A tyrosine lies among the strands of an immunity 53 family protein from Paenibacillus, on a face bordered by acidic side chains. That face was the target for a 65-residue helical minibinder. The structures and all shifts in binding described here came from computation, with nothing measured.

Target sequence (possibly one domain of the protein): MLSLQNNVSKKEVDTLDTLKWLQTWYEQNCNGDWEHSNGVKIETVDNPGWYVEINLVETKLEYKCFDLKEIEKDEQNWYYCKVEDGVFHGAGGAGNLEEILICFKQWATEE

Starting binder: QEELSEEEEEEEERNERLLRRFRRLLRMYKRNGNPSILYFGFMLVAEQGNSEVIREAWRIFLEAQ

A model of the two together, with the target as the first chain:
């Protein structure tokens, strides 16, 4: 099976890895029960921007410590991420969805 | 008349930053209607803010009703 990484940039590779990782993470937590009340919510907001909500209850991440992530580059380029009460929250500008998801993956896979 | 200490200037700058973040998330909440966004906005203020800035965030929210 041929690799998808021929001639693509490092950033494009990291983005593909994050989306595939998120799909696998979600799939691994589906057990016929968890997914009825839990999951991944990604929505646009008329701000403009993105809101991301990932429920961590009864996953390996439920009690994992999260250091607040906050980036403010300018009025259009910003995002914040935090875990509280078993939920990962992310919010950001219209161009910041990738950074929010990368933040979740990086946190979830580090040590 | 009165001169802010260096510590008071740093606190004002932090409070301004925290309230700016809160207003961004409050605006998102008002346009989307999702209460989790509002909760997230208050949570960000509470992470780094003192009781004074938290009370100001509440005042801003209540005036926007």
């Amino acid at each position: 099976m041929l690799s998808l990484q021929n001639n693509v940039s490092k950033k494009e590779v990291d983005t593909l890895d994050t989306l595939k990782w998120l799909q696998t993470w979600y799939e691994q937590n589906c057990n016929g029960d968890w997914e009825h009340s839990n999951g991944v919510k990604i929505e646009t907001v008329d701000n403009p921007g993105w809101y991301v909500e990932i429920n961590l209850v009864e996953t390996k991440l439920e009690y994992k410590c999260f250091d607040l992530k906050e980036i403010e580059k300018d009025e259009q380029n910003w995002y914040y991420c935090k875990v509280e009460d078993g939920v990962f929250h992310g919010a950001g500008g219209a161009g910041n969805l990738e950074e929010i998801l990368i933040c979740f993956k990086q946190w979830a896979t580090e040590e | 008349q009165e001169e802010l200490s260096e510590e008071e200037e740093e606190e004002e700058e932090r409070n301004e930053r925290l309230l700016r973040r809160f207003r961004r998330l409050l605006r998102m909440y008002k346009r989307n209607g999702n209460p989790s966004i509002l909760y997230f906005g208050f949570m960000l203020v509470a992470e780094q803010g003192n009781s004074e800035v938290i009370r100001e965030a509440w005042r801003i929210f209540l005036e926007a009703q």

The binder's first helix crossed target Tyr80 and ran past Glu70, Glu72 and Asp46, while its second reached target Tyr51, Lys82 and His89. Each variant was built on the working design, the best so far, and compared with it. Substitutions were always in the binder and came in groups, so their individual effects could only be inferred.

The first variant changed arginine 21 to methionine, asparagine 32 to serine and glutamine 48 to glutamate. Arg21 had lain against target Tyr80 and paired with Glu70 and Glu72, Asn32 had touched Val45, and Gln48 had grazed Leu68 and Glu70. Predicted affinity was much higher, and this became the working design. Met21 covered target Leu68, Glu70 and Tyr80, Ser32 stayed on Val45, and Glu48 met Leu68 and paired with Lys82. Methionine may have suited the nonpolar patch better, while binder Arg17 took over the salt bridge to Glu70.

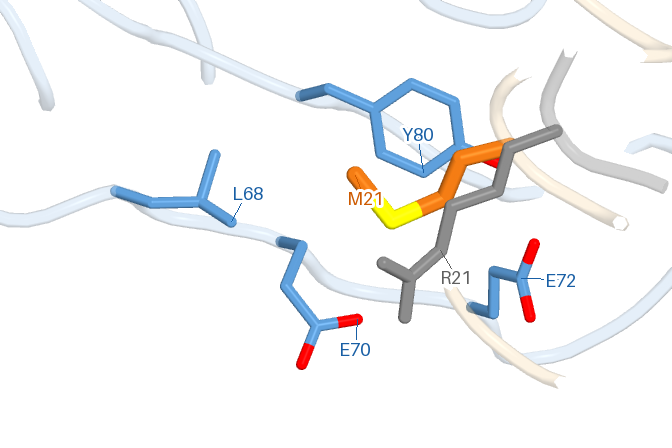
Arginine 21 to methionine beside target Leu68, Glu70, Glu72 and Tyr80, with the old side chain gray, the new one orange and target residues blue. Throughout, dashed lines are the polar contacts of just the one model drawn; some don't hold up in repeat predictions, and the text doesn't count them.

Next came arginine 27 to serine and leucine 44 to isoleucine. Arg27 had only brushed target Asn47, and Leu44 had rested on Leu68. Predicted binding was stronger, and both substitutions were kept. Ser27 hydrogen-bonded to target Asn47 and Ile44 remained on Leu68, so a short polar group may have fitted beside that loop better than a long charged one.

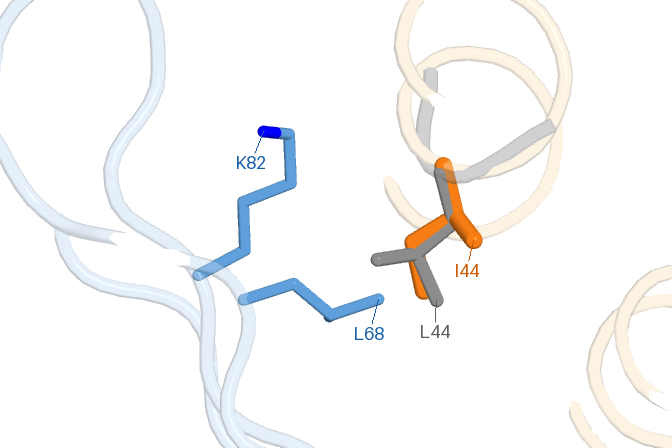
Leucine 44 to isoleucine, with target Leu68 and Lys82.

Tyrosine 39 to glutamate was paired with glutamate 47 to aspartate. Tyr39 had hydrogen-bonded to target Asp85, and Glu47 had formed a salt bridge with Lys82, close to the like-charged Glu84. Predicted affinity was about the same, and the working design stood. Glu39 found no lasting partner, while Asp47 kept the salt bridge. The Asp85 bond therefore seemed dispensable.

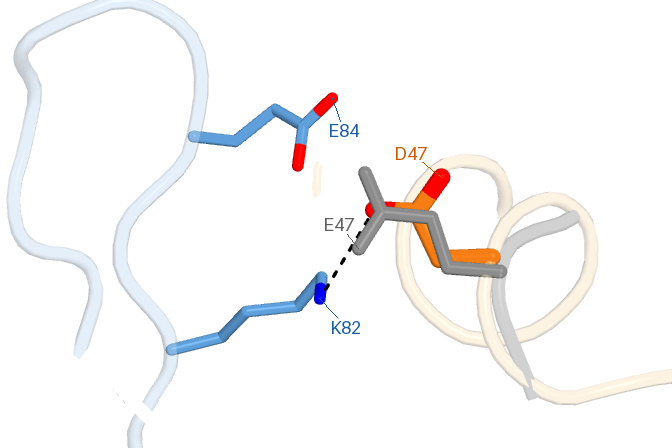
Glutamate 47 to aspartate, with target Lys82 and Glu84.

Another variant changed arginine 20 to valine and arginine 24 to leucine. Both arginines had paired with target Glu72, and Arg24 had also lain on Trp78 and Tyr80, hydrogen-bonding to the latter. The pair was predicted to destabilize the complex severely and was dropped. The binder could not be placed with confidence, plausibly because neither replacement offered a charge to Glu72.

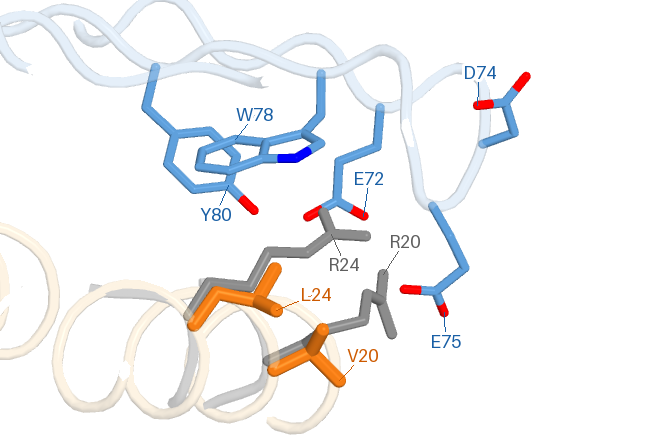
Arginine 20 to valine and arginine 24 to leucine, overlaid on the earlier design's pose near target Glu72, Trp78 and Tyr80.

Arginine 24 to tyrosine came with arginine 31 to leucine, altering the contact with target Glu72, Trp78 and Tyr80 and the salt bridge to Asp46. Predicted binding was much weaker, so neither was retained. Tyr24 still met both aromatic rings and hydrogen-bonded to Glu72, Leu31 touched Asp46 and Asn47, and binder Leu25 slipped off Tyr80. Neutral contacts apparently could not replace charge pairing.

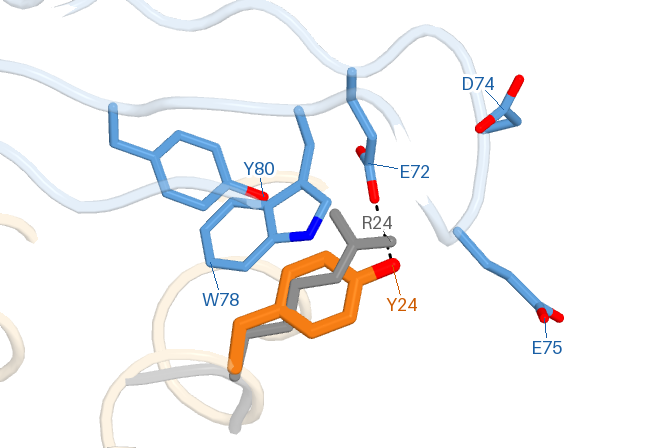
Arginine 24 to tyrosine, with target Glu72, Trp78 and Tyr80.

Leucine 25 to glutamine, phenylalanine 40 to valine and glutamate 48 to proline were then combined. Leu25 had touched target Tyr80 and Glu48 had touched Leu68, while Phe40 had nestled among Tyr80, Cys81, Lys82, His89, Gly90 and Ala91. The variant was set aside with far lower predicted affinity. No reliable binding arrangement emerged. Lost nonpolar packing or a proline-distorted helix could each have been responsible.

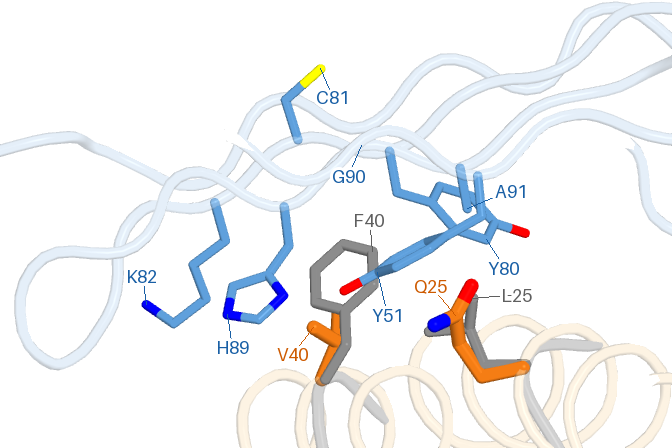
Phenylalanine 40 to valine and leucine 25 to glutamine, superposed on the earlier design's pose by target Tyr80, Lys82, His89 and Ala91.

Arginine 31 to aspartate accompanied asparagine 34 to histidine. Arg31 had paired with target Asp46, and Asn34, in the binder's loop, had hydrogen-bonded to Glu43. Predicted binding was weaker, leaving the working design unchanged. His34 kept the bond and reached target Tyr51, and Asp31 hydrogen-bonded to Asn47. The lost salt bridge to Asp46 was the likelier cost.

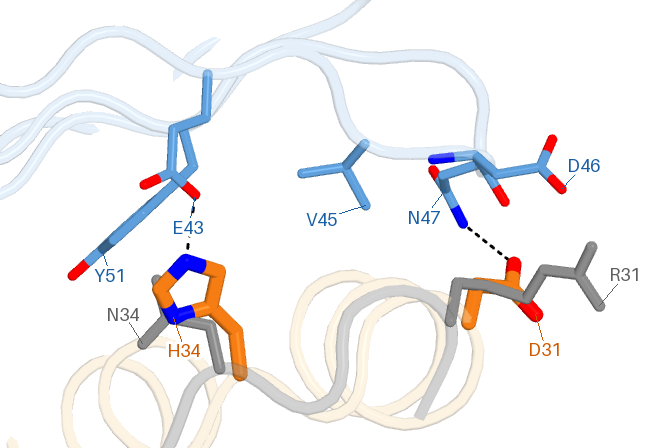
Arginine 31 to aspartate and asparagine 34 to histidine, with target Glu43, Asp46, Asn47 and Tyr51.

Asparagine 34 to glutamine and phenylalanine 40 to tyrosine altered the link to target Glu43 and the ring lying between Tyr80 and His89. They were predicted to destabilize the complex greatly and were discarded. Gln34 preserved its bond. Tyr40 gained target Tyr51 and hydrogen-bonded to the backbone of Tyr80, Cys81 and His89, but no longer lay on Gly90 and Ala91. Accommodating the hydroxyl may have unseated the ring.

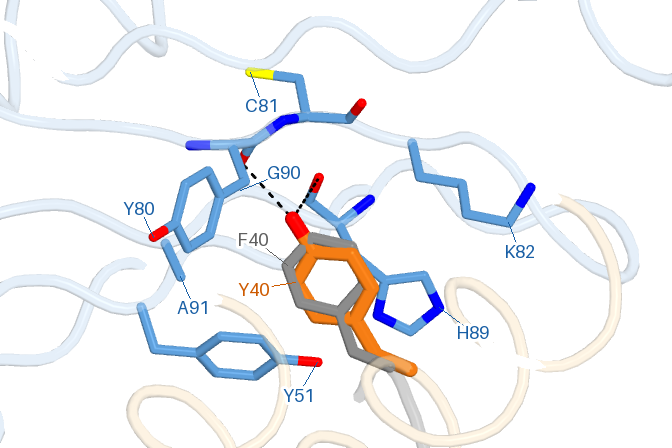
Phenylalanine 40 to tyrosine, with target Tyr51, Tyr80, Cys81, His89, Gly90 and Ala91.

In the second helix, a variant changed serine 36 to glycine, isoleucine 44 to methionine and glutamate 47 to isoleucine. Ser36 had touched target Tyr51 and hydrogen-bonded to Glu53, Ile44 had met Leu68, and Glu47 had paired with Lys82. Predicted affinity was lower, and the set was not adopted. Gly36 bonded to Tyr51 through its backbone, Met44 spanned Leu68 and Lys82, and Ile47 lay on Glu84. The new contacts probably did not repay the lost polar links to Glu53 and Lys82.

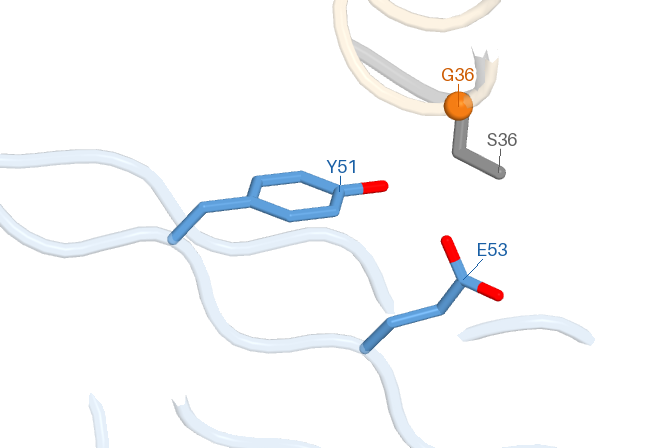
Serine 36 to glycine, with target Tyr51 and Glu53.

Leucine 25 to phenylalanine and serine 32 to threonine enlarged residues that had touched target Tyr80 and Val45, respectively. With predicted binding far weaker, both were dropped. The binder's position became uncertain. Crowding at Tyr80 was one possibility, though no contacts were available to support it.

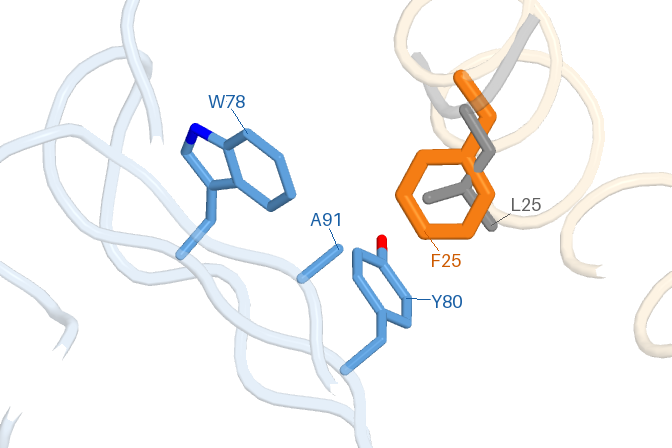
Leucine 25 to phenylalanine, with target Trp78, Tyr80 and Ala91.

Arginine 31 to proline and asparagine 34 to methionine replaced the partners of target Asp46 and Glu43. Predicted affinity was much lower, and the working design stayed. The modelling gave no trustworthy complex. Both polar side chains were gone, and proline may also have disrupted the end of the first helix.

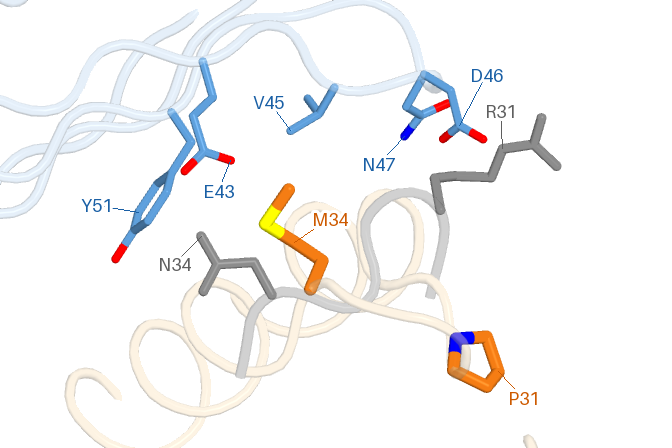
Arginine 31 to proline and asparagine 34 to methionine, with target Glu43, Val45, Asp46 and Asn47.

Phenylalanine 40 to leucine came with glutamate 47 to leucine, changing the ring between target Tyr80 and His89 and the acid paired with Lys82. This variant was predicted to destabilize the complex markedly and went no further. Leu40 reached only Lys82 and His89, and Leu47 hardly met Lys82. Leucine seemed too small to cover the surface the ring had occupied, and it could not form a salt bridge.

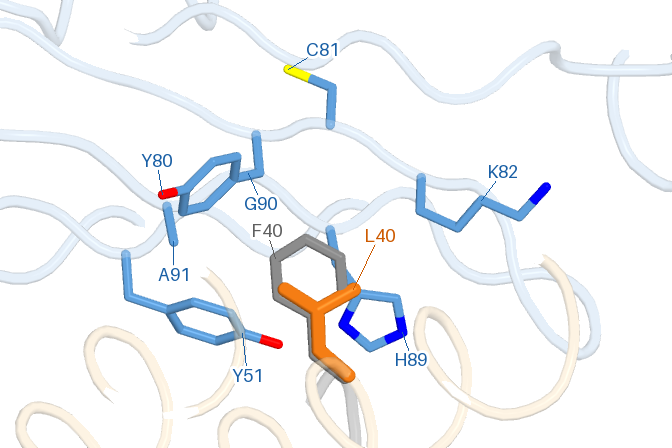
Phenylalanine 40 to leucine, with target Tyr80, Lys82, His89, Gly90 and Ala91.

Arginine 17 to lysine was combined with methionine 43 to alanine. Arg17 had paired with target Glu70, and Met43 had rested on Glu84. Predicted binding was stronger, making this the working design. Lys17 kept the salt bridge, hydrogen-bonded to the Glu70 backbone and lay along Glu70 and Glu72, while binder Arg14 also paired with Glu70. Ala43 touched target Lys82 and Glu84. A closer fit at either position could have explained the gain.

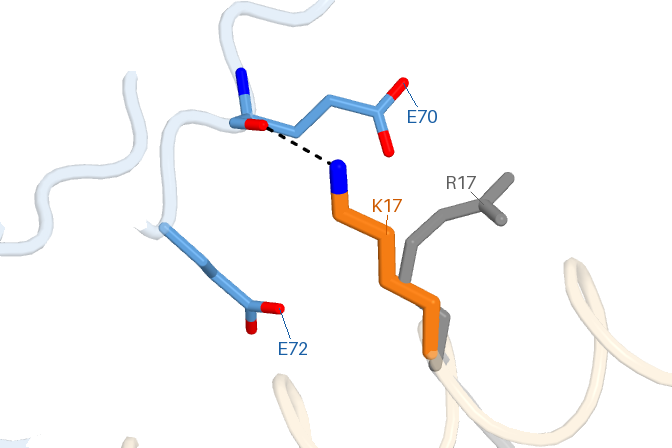
Arginine 17 to lysine, with target Glu70 and Glu72.

Arginine 20 to leucine and leucine 25 to histidine replaced a salt bridge partner of target Glu72 and a nonpolar contact with Tyr80. Predicted affinity was far lower, and neither was carried forward. Leu20 lay against Glu72, His25 touched Tyr80 and Ala91, and binder Lys17 lost hold of Glu70. Reduced charge pairing and a polar ring beside Tyr80 were both plausible causes.

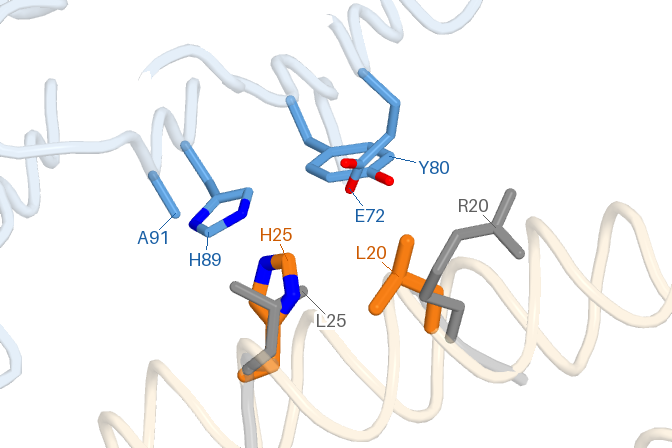
Arginine 20 to leucine and leucine 25 to histidine, with target Glu72, Tyr80 and Ala91.

Lysine 17 to glutamate and glutamate 47 to asparagine changed the residues paired with target Glu70 and Lys82. The variant was predicted to destabilize the complex and was passed over. Glu17 sat near the like-charged Glu70, and Asn47 of the binder touched Lys82 without a salt bridge. Poorer charge matching was the likely reason.

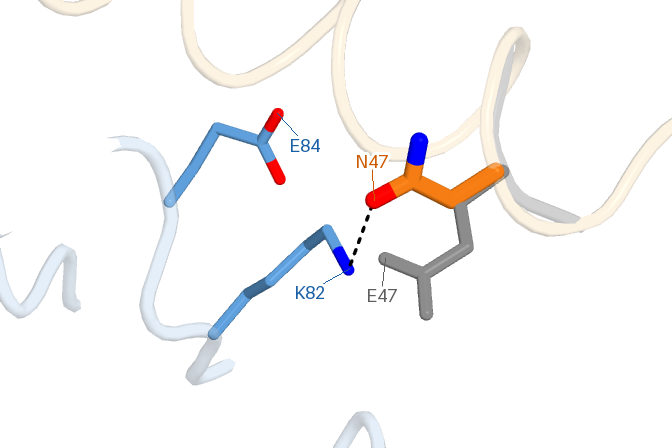
Glutamate 47 to asparagine, with target Lys82 and Glu84.

Arginine 24 to tyrosine returned alongside asparagine 34 to threonine and tyrosine 39 to arginine. Arg24 had engaged target Glu72, Trp78 and Tyr80, Asn34 had bonded to Glu43, and Tyr39 had met Glu84 and Asp85. Predicted binding was much weaker, so the working design held. Tyr24 retained only the aromatic contacts, Thr34 kept its bond, and Arg39 skimmed Glu84. Binder Lys17 also lost its salt bridge to Glu70, suggesting that Arg24 had helped position the helix.

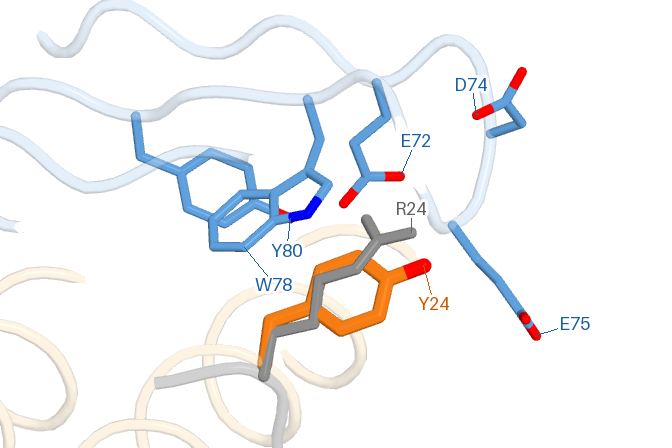
Arginine 24 to tyrosine, with target Glu72, Asp74, Glu75, Trp78 and Tyr80.

Arginine 24 to glutamate and tyrosine 39 to aspartate put acids in place of the partners of target Glu72 and Asp85. Much lower predicted affinity ruled the pair out. Glu24 still lay on target Trp78 and Tyr80 but lacked the salt bridge and hydrogen bond, and Asp39 made no consistent contact. Since an acid at position 39 had been tolerated earlier, suspicion fell mainly on position 24.

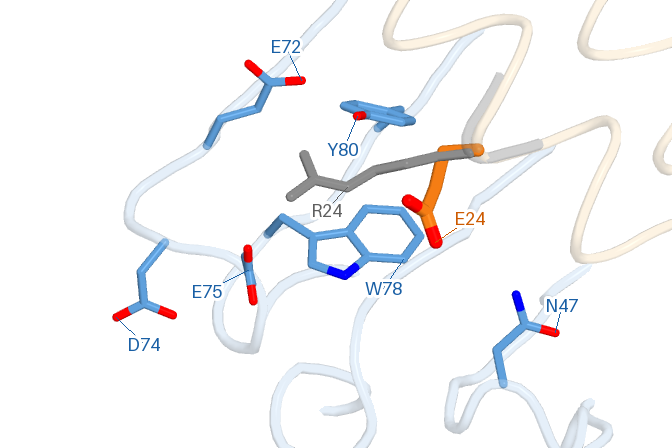
Arginine 24 to glutamate, with target Glu72, Trp78 and Tyr80.

Lysine 17 to tyrosine was tried with tyrosine 39 to histidine. Lys17 had engaged target Glu70 and Glu72, and Tyr39 had touched Glu84 and bonded to Asp85. Predicted binding was weaker, and both were left out. Tyr17 lay on Glu70 and Glu72 and hydrogen-bonded to Glu70, while His39 kept only Glu84. The missing positive charge at position 17 probably mattered more.

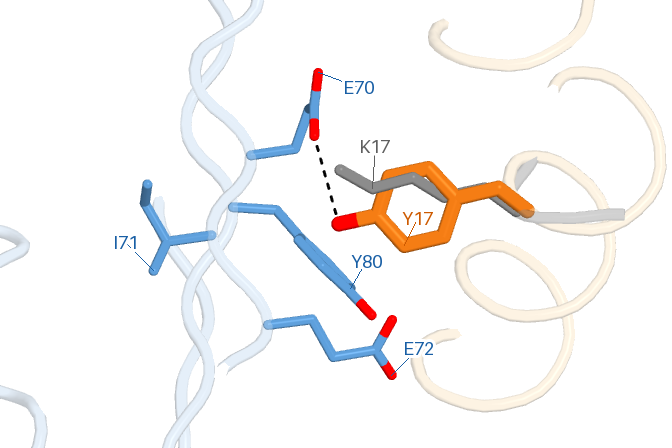
Lysine 17 to tyrosine, with target Glu70, Ile71, Glu72 and Tyr80.

The best design carried Lys17, Met21, Ser27, Ser32, Ala43, Ile44 and Glu48. Its predicted affinity was much higher than that of the starting binder, and its interface was modelled with confidence.

Final binder: QEELSEEEEEEEERNEKLLRMFRRLLSMYKRSGNPSILYFGFAIVAEEGNSEVIREAWRIFLEAQ

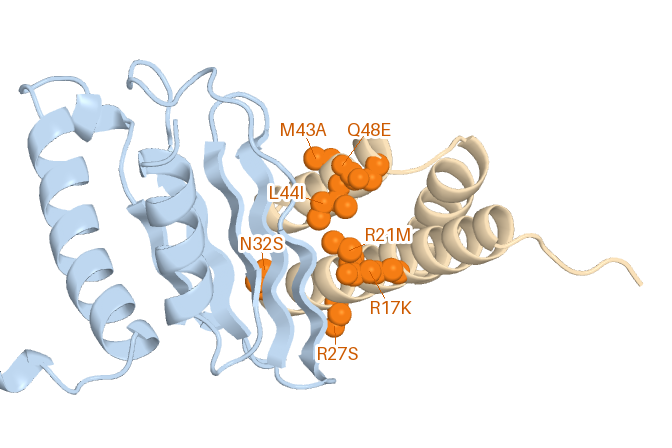
The whole final complex, with the target pale blue, the binder pale orange and side chains that differ from the start shown as orange spheres.

Overall, the predictions favored a nonpolar center flanked by matched charges. Binder Met21 and Leu25 covered target Tyr80, Met28 lay by Val45 and Trp78, and Phe40 filled the space between Tyr80 and His89. Target Glu70, Glu72 and Asp46 were best met by positive side chains at binder positions 17, 20, 24 and 31, with Arg24 also lying across the aromatic rings. Target Lys82 favored an acid at position 47, either glutamate or aspartate. Small polar residues suited binder positions 27, 32, 34 and 36, while position 39 appeared more permissive and alanine sufficed at 43. Although no substitution was tested alone, the predictions argued against neutralizing or reversing the paired charges, introducing helical prolines, making Leu25 polar or bulkier, and shrinking Phe40 or giving it a hydroxyl.